Side-chain replacements in a minibinder against precorrin-2 dehydrogenase

The target was precorrin-2 dehydrogenase, represented by this sequence: MYPIQLNLTHKTVTIVGGGNIAWRKFTKLKDEAGQIKIVSPTFNERFLNETRGTHIQLIQKCYERGDLDDADLIITATNDATVNQQVRDDAAPTQWVNHTGDRTQSDFYNSLDIEHQGMKISISSEGQSIQQTKVYAAKIKAFLATLEEDNDE

The starting minibinder had this sequence: GTKIDPENKHVELQIDGDYTMTVTVEGPENVPIKDVSYNASAEDDFIFVTVTYDDGSSTLIAYDLEEKTFDATLTDANGNSQPVDVTGTLEEN

A model of the two together, with the target as the first chain:
């Protein structure tokens, strides 16, 4: 995998799914992407209770191929493996897909991100270790806290 | 490795070397498991396990690492989905 940062301010991200996994994907993007469209027949309570900006659209429907027409990035995160695969198959070659059910069919993944005093640190094992990724994040956060103490002289 | 008891729909699998997941999942009656795969994300606190069956149906098991809960959805060969029972454990190695 090639580690990059993306400027999404002029991009449309379409999320197919309305459950907890889709929610977690959405919360990481809600202030980053220029437009977010979320397509699902149902939405969990967190989506329904969220105060949304005008750049965020909840579209209560079953997925159809036309729902991808304006997407730059696509995230499929439904509880229906057939729908997730259909979204992957419907995507154009120029549209980048995160297939949450199958990393081998994904063009991109999230990393675990830490923010400290304007610095962003991204940690990824490329799906090799959940536990090590979380341990590294905890140790890095602890180290960063020591830098604050040093600055507080 | 993955250990499958296809008739009892019992699966033991290794998740990235970090965990052993053991699940029993409700699937189509008298149709054995064909294959099992998974996707795991530390960033999103989830493990998805896809169980496919000889009749072309599948079960998607979602384990929420934050809530520590399993749920499962069976999609039949015609694309119709319904929630199904799943029981299991996730043990650290």
């Amino acid at each position: 995998m090639y580690p990059i940062q993306l400027n999404l301010t002029h991009k449309t991200v379409t999320i197919v799914g309305g459950g907890n996994i889709a929610w977690r994907k959405f919360t990481k993007l809600k202030d980053e992407a220029g437009q977010i469209k979320i397509v699902s027949p149902t939405f969990n309570e967190r989506f329904l209770n969220e105060t949304r900006g005008t750049h965020i659209q909840l579209i209560q429907k079953c997925y159809e191929r036309g729902d991808l027409d304006d997407a730059d990035l696509i995230i499929t995160a439904t509880n229906d493996a057939t729908v997730n695969q259909q979204v992957r198959d419907d995507a154009a070659p120029t549209q980048w897909v995160n297939h949450t059910g199958d990393r081998t069919q994904s063009d991109f993944y999230n990393s675990l991100d830490i923010e400290h005093q304007g610095m962003k640190i991204s940690i990824s094992s490329e799906g090799q270790s959940i536990q090590q990724t979380k341990v590294y994040a905890a140790k890095i956060k602890a180290f960063l806290a020591t830098l604050e103490e040093d600055n507080d002289e | 490795g993955t250990k499958i008891d296809p008739e009892n729909k019992h699966v033991e699998l290794q998740i990235d070397g970090d965990y052993t997941m053991t699940v029993t999942v409700e699937g189509p009656e008298n149709v054995p498991i064909k294959d099992v795969s998974y996707n795991a994300s530390a960033e999103d606190d989830f493990i998805f396990v896809t169980v496919t069956y000889d009749d072309g149906s599948s079960t998607l098991i979602a384990y929420d690492l934050e809530e520590k809960t399993f749920d499962a959805t069976l999609t039949d060969a015609n694309g119709n989905s319904q929630p199904v029972d799943v029981t299991g454990t996730l043990e650290e190695n």

All structures and changes in binding described here were predicted by computation, and none was observed in an experiment.

The first step changed binder leucine 60 to glutamine. Leu60, on strand 6, lay against target Asn79. The variant ranked about level with the starting design and was not kept. The glutamine rested on target Ala81 instead, so one modest contact had apparently been traded for another.

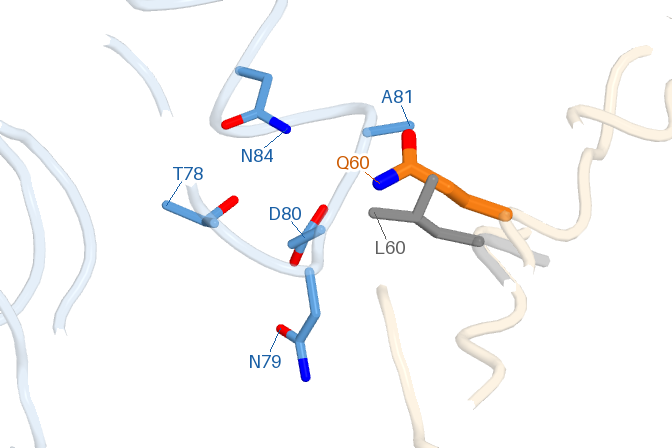
Leucine 60 to glutamine beside target Asn79 and Ala81, with the old side chain in gray, the new one in orange and target residues in blue. The close-ups each come from a single predicted structure, whose polar contacts are dashed; the text follows the consensus of the predictions, so the two can differ.

The second step changed binder serine 81 to histidine on strand 8, where the serine made a hydrogen bond to target Asp80. This design scored below the running best. Histidine preserved the bond and added packing against Asp80, but elsewhere the salt bridge from binder Glu67 to target Arg46 disappeared. The local contacts did not explain the decline.

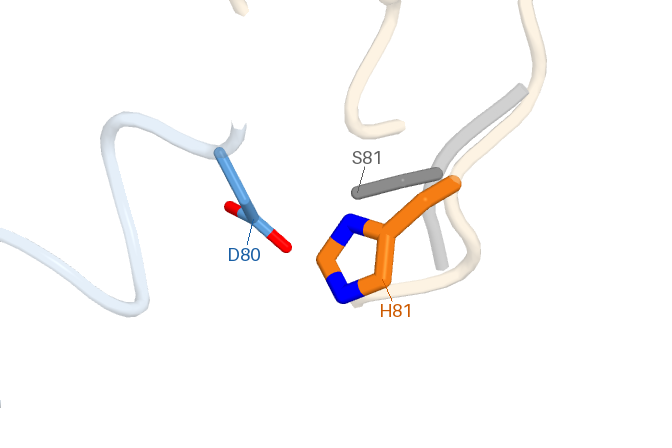
Serine 81 to histidine beside target Asp80.

Step three replaced that bridging loop residue, changing binder glutamate 67 to leucine. The ranking was essentially unchanged, and glutamate stayed. Leucine gave up the bridge to target Arg46 and only grazed target Asn20 and Arg24, while binder Phe46 gained contact with Arg24. Either the bridge was worth little or the new packing offset its loss.

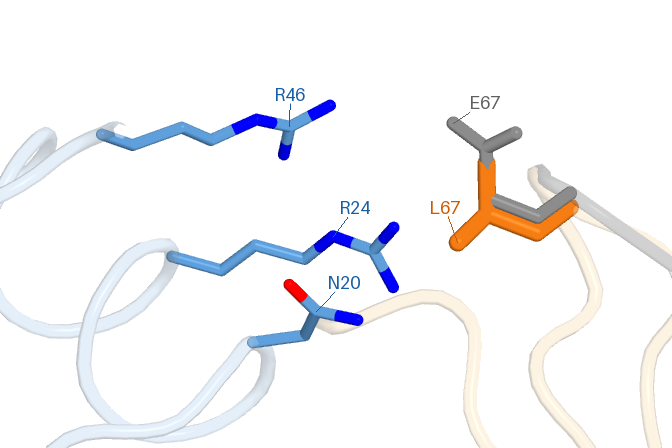
Glutamate 67 to leucine, with target Asn20, Arg24 and Arg46.

Step four changed binder aspartate 64 to proline on strand 6, where the aspartate formed a salt bridge with target Arg24. The variant ranked lower. It could not be placed reliably on the target, so its contacts were unknown. Proline lacks both the charge and the backbone amide hydrogen used in strand pairing, and either loss could have mattered.

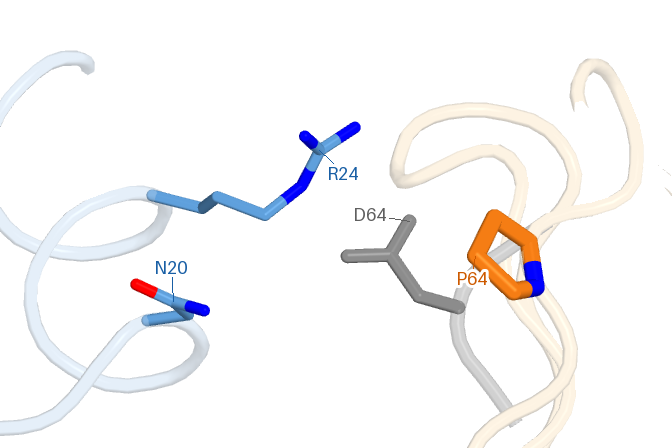
Aspartate 64 to proline, with target Asn20 and Arg24.

Step five combined two binder replacements, aspartate 18 to threonine and glutamate 43 to tryptophan. Asp18, on strand 3, hydrogen-bonded to target Ser129 and the backbone of Ile130 and Gln131. Glu43, in a loop, lay along target Asn110, Ser111 and Leu112 and bonded through its backbone to target Lys28. Together they scored below the running best. Tryptophan extended the packing to target Tyr109, but threonine lost the bonds to Ser129 and Ile130, and binder Tyr19 lost contact with Ile130. The added surface may not have repaid these losses, although neither replacement was tested alone.

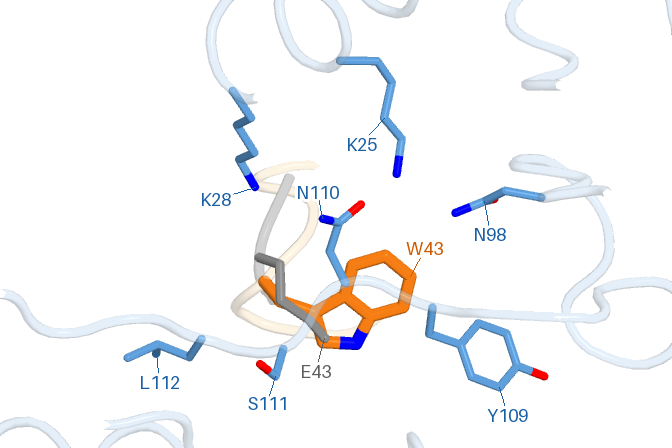
Glutamate 43 to tryptophan near target Lys28 and Tyr109 through Leu112.

Step six changed binder aspartate 16 to asparagine and threonine 75 to serine. The loop residue Asp16 rested against target Gln128 and Ser129, while Thr75, on strand 7, scarcely reached target Asp80, Ala81 and Thr82. The pair ranked higher and became the running best. Asn16 hydrogen-bonded to the backbone of target Gly127 and Gln128, and Ser75 bonded to Asp80 and Thr82. An amide can donate hydrogen bonds to backbone carbonyls, as a carboxylate cannot, and the unbranched serine may have aimed its hydroxyl more freely. The gain could have come from either site or both.

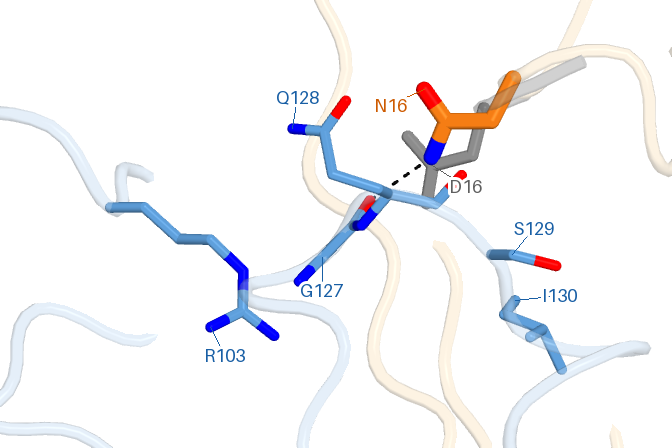
Aspartate 16 to asparagine beside target Gly127, Gln128 and Ser129.

Step seven changed binder asparagine 39 to valine on strand 4. The asparagine hydrogen-bonded to target Arg103 and the backbone of Thr100, and lay against Gly101 and Arg103. Valine scored above the running best and was carried forward. It retained only the contact with Gly101. Valine favors strands and costs less to remove from water than an amide, which may have outweighed the lost hydrogen bonds.

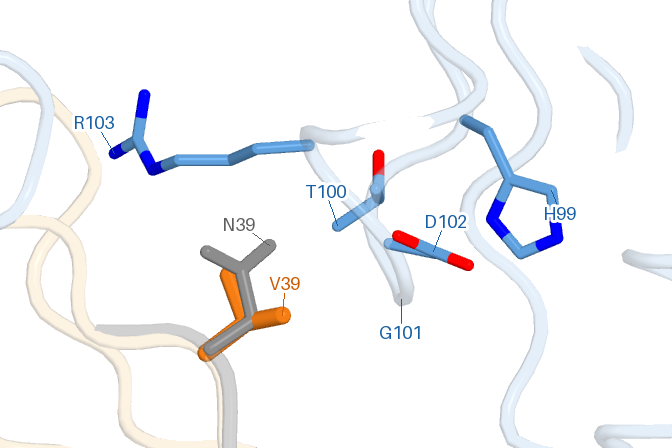
Asparagine 39 to valine, with target His99 through Arg103.

In step eight the binder replacement was glutamate 43 to glutamine. Alongside its earlier contacts, Glu43 by now formed a salt bridge with target Arg103. The neutral variant ranked lower. It gained a hydrogen bond to the backbone of target Asn110 but lost the bridge and the contact with target Leu112, and binder Asp44 and Asp45 also lost hydrogen bonds. Since the two side chains are similar in size, charge was the likely difference.

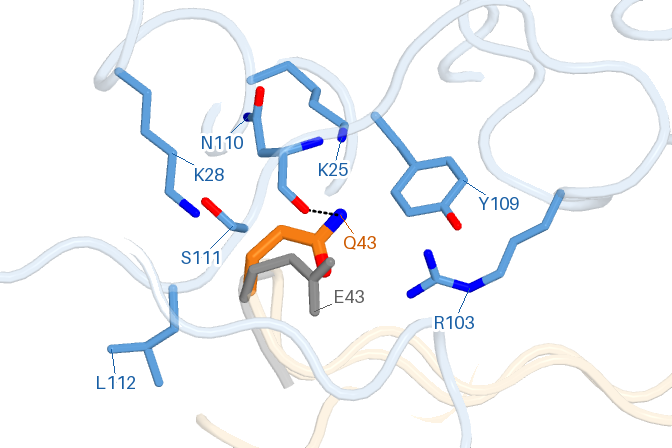
Glutamate 43 to glutamine near target Lys28, Arg103, Asn110 and Leu112.

Step nine changed binder aspartate 64 to glutamine. The aspartate then held a hydrogen bond to target Asn20 as well as its bridge to Arg24. The result scored below the running best. Glutamine merely brushed both partners, and binder Asp45, Phe46 and Phe48 lost contacts too. Taken with the proline result, this suggested that the carboxylate itself mattered here.

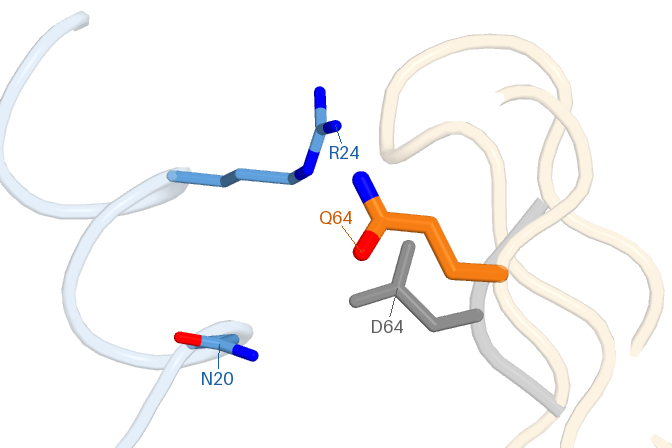
Aspartate 64 to glutamine, with target Asn20 and Arg24.

Step ten changed binder aspartate 18 to asparagine, at the site of the hydrogen bonds to target Ser129 and the backbone of Ile130 and Gln131. This replacement ranked lower. Asparagine bonded to and touched only Gln131. A carboxylate accepts hydrogen bonds at both oxygens, which probably suited the target's hydroxyl and consecutive backbone amides. The same chemical change that had created backbone bonds at binder position 16 removed them here.

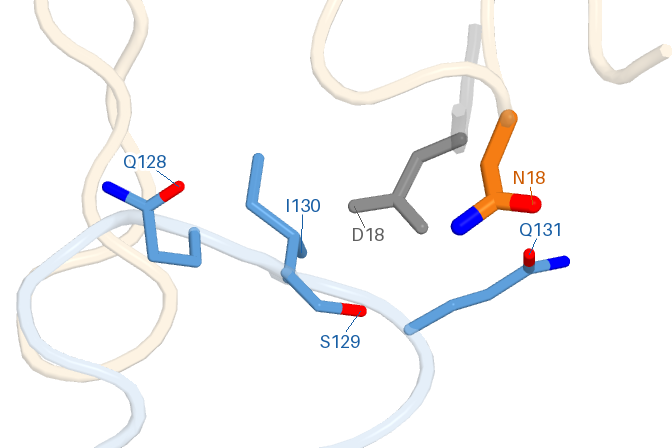
Aspartate 18 to asparagine, with target Gln128 through Gln131.

Step eleven changed binder valine 39 to serine and returned serine 75 to threonine. Val39 lay against target Gly101, and Ser75 hydrogen-bonded to target Asp80. The combination scored below the running best. Both new residues were left with only marginal contact. This fitted a preference for a nonpolar residue at 39 and an unbranched hydroxyl at 75, but the two effects could not be separated.

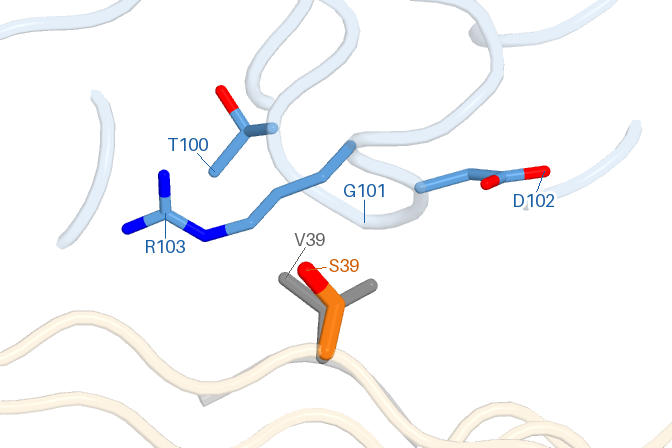
Valine 39 to serine, with target Thr100 through Arg103.

Step twelve changed binder phenylalanine 48 to leucine on strand 5, where the ring contacted target Ile21, Thr100 and Gly101. The leucine design ranked higher and became the running best. It kept the contacts with Ile21 and Thr100. Binder Val39 gained packing with target Asp102 and binder Asp44 with target Arg24, while binder Phe46 and Glu66 lost some. The smaller hydrophobic side chain may have let the surfaces settle together more comfortably.

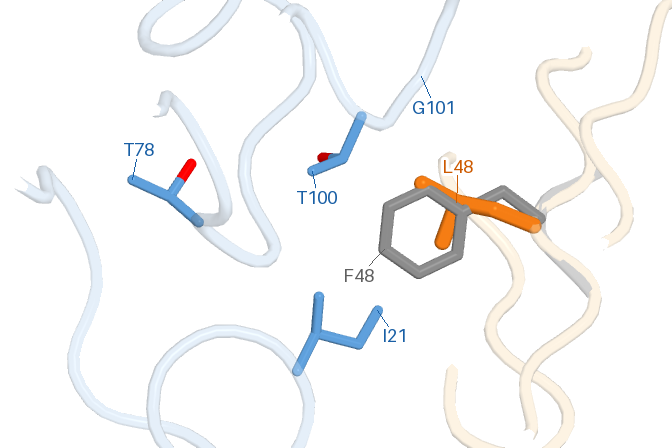
Phenylalanine 48 to leucine among target Ile21, Thr78, Thr100 and Gly101.

Step thirteen changed binder alanine 40 to leucine and aspartate 45 to proline. Ala40, on strand 4, touched target Ile130 and bonded through its backbone to target Arg103. Asp45, on strand 5, formed a salt bridge with target Lys134 and used its backbone to bond to target Arg24. The variant scored far below the running best, and no dependable arrangement of the complex emerged. Crowding by leucine, distortion by proline and loss of the charge were all plausible causes.

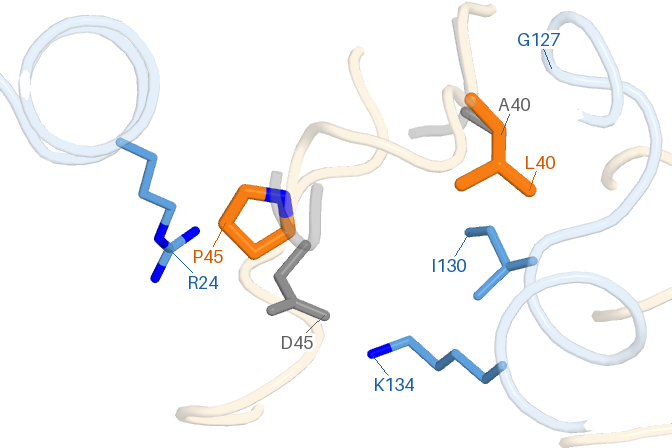
Alanine 40 to leucine and aspartate 45 to proline, superimposed on the earlier design's pose, with target Arg24, Gly127, Ile130 and Lys134.

Step fourteen changed binder aspartate 44 to glutamine. This loop aspartate made salt bridges with target Lys25 and Lys28, a hydrogen bond to Asn110 and, through its backbone, another to Arg24. The replacement ranked far lower. Glutamine still hydrogen-bonded to Arg24 and Lys25, but the lysine bridges were gone, as were those from binder Glu43 to target Arg103 and binder Glu66 to target Arg46. Neutral hydrogen bonds seemed a poor substitute for a negative charge in so basic a patch.

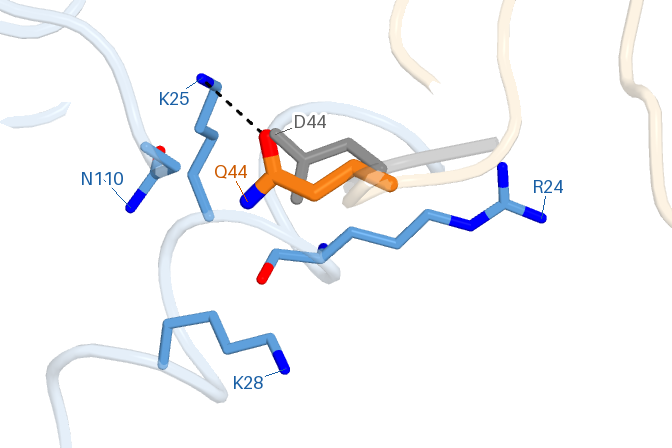
Aspartate 44 to glutamine among target Arg24, Lys25, Lys28 and Asn110.

Step fifteen changed binder isoleucine 47 to asparagine and serine 81 to asparagine. Ile47, on strand 5, rested on target Ile130, and Ser81 bonded to target Asp80. The pair scored below the running best. Asn47 hardly reached Ile130, whereas Asn81 kept the bond and added packing. Lost hydrophobic contact was a reasonable explanation, but histidine at 81 had also ranked lower with similar contacts, so either replacement could have contributed.

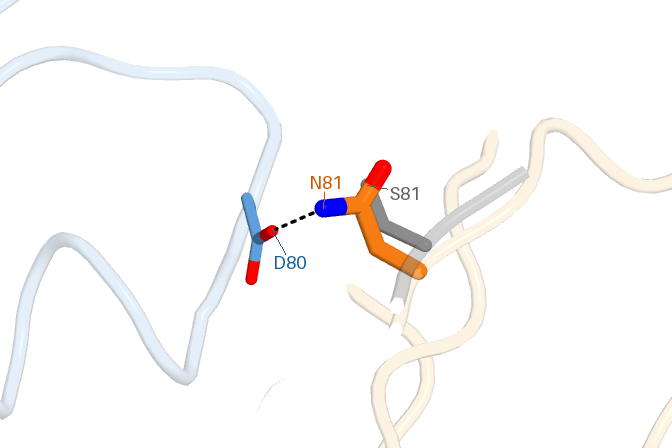
Serine 81 to asparagine beside target Asp80.

The best design overall was the one from step twelve, carrying aspartate 16 to asparagine, asparagine 39 to valine, phenylalanine 48 to leucine and threonine 75 to serine. It ranked far higher than the start, and its interface was predicted with confidence. Its sequence was: GTKIDPENKHVELQINGDYTMTVTVEGPENVPIKDVSYVASAEDDFILVTVTYDDGSSTLIAYDLEEKTFDATLSDANGNSQPVDVTGTLEEN

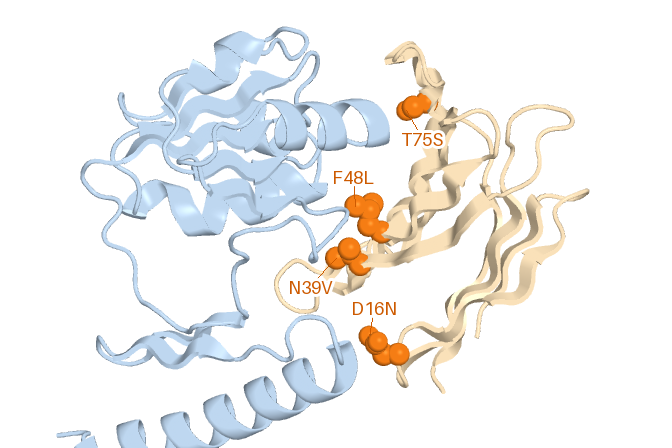
The whole final complex, with the target in pale blue, the binder in pale orange and side chains that differ from the start as orange spheres.

Against this target, the predictions favored an acidic binder surface. Binder Asp44, facing target Lys25 and Lys28, was the clearest case, followed by Glu43 facing target Arg103 and Asp64 facing target Arg24. Along target Gly127 to Gln131 they favored aspartate as an acceptor at binder position 18. Asparagine at binder position 16 and serine at 75, the latter facing target Asp80, were favored as a pair. Near target Ile21, Thr100 and Gly101, the preference was for moderately sized aliphatic side chains, valine at 39 and leucine at 48. Binder Ala40 and Ile47 against target Ile130, and Asp45 against target Lys134, appeared worth retaining, though they were changed only in combinations. Binder positions 60 and 67 tolerated the replacements tried. The predictions disfavored neutralizing the carboxylates at 18, 43, 44 and 64, putting proline in the interface strands, and enlarging serine 81.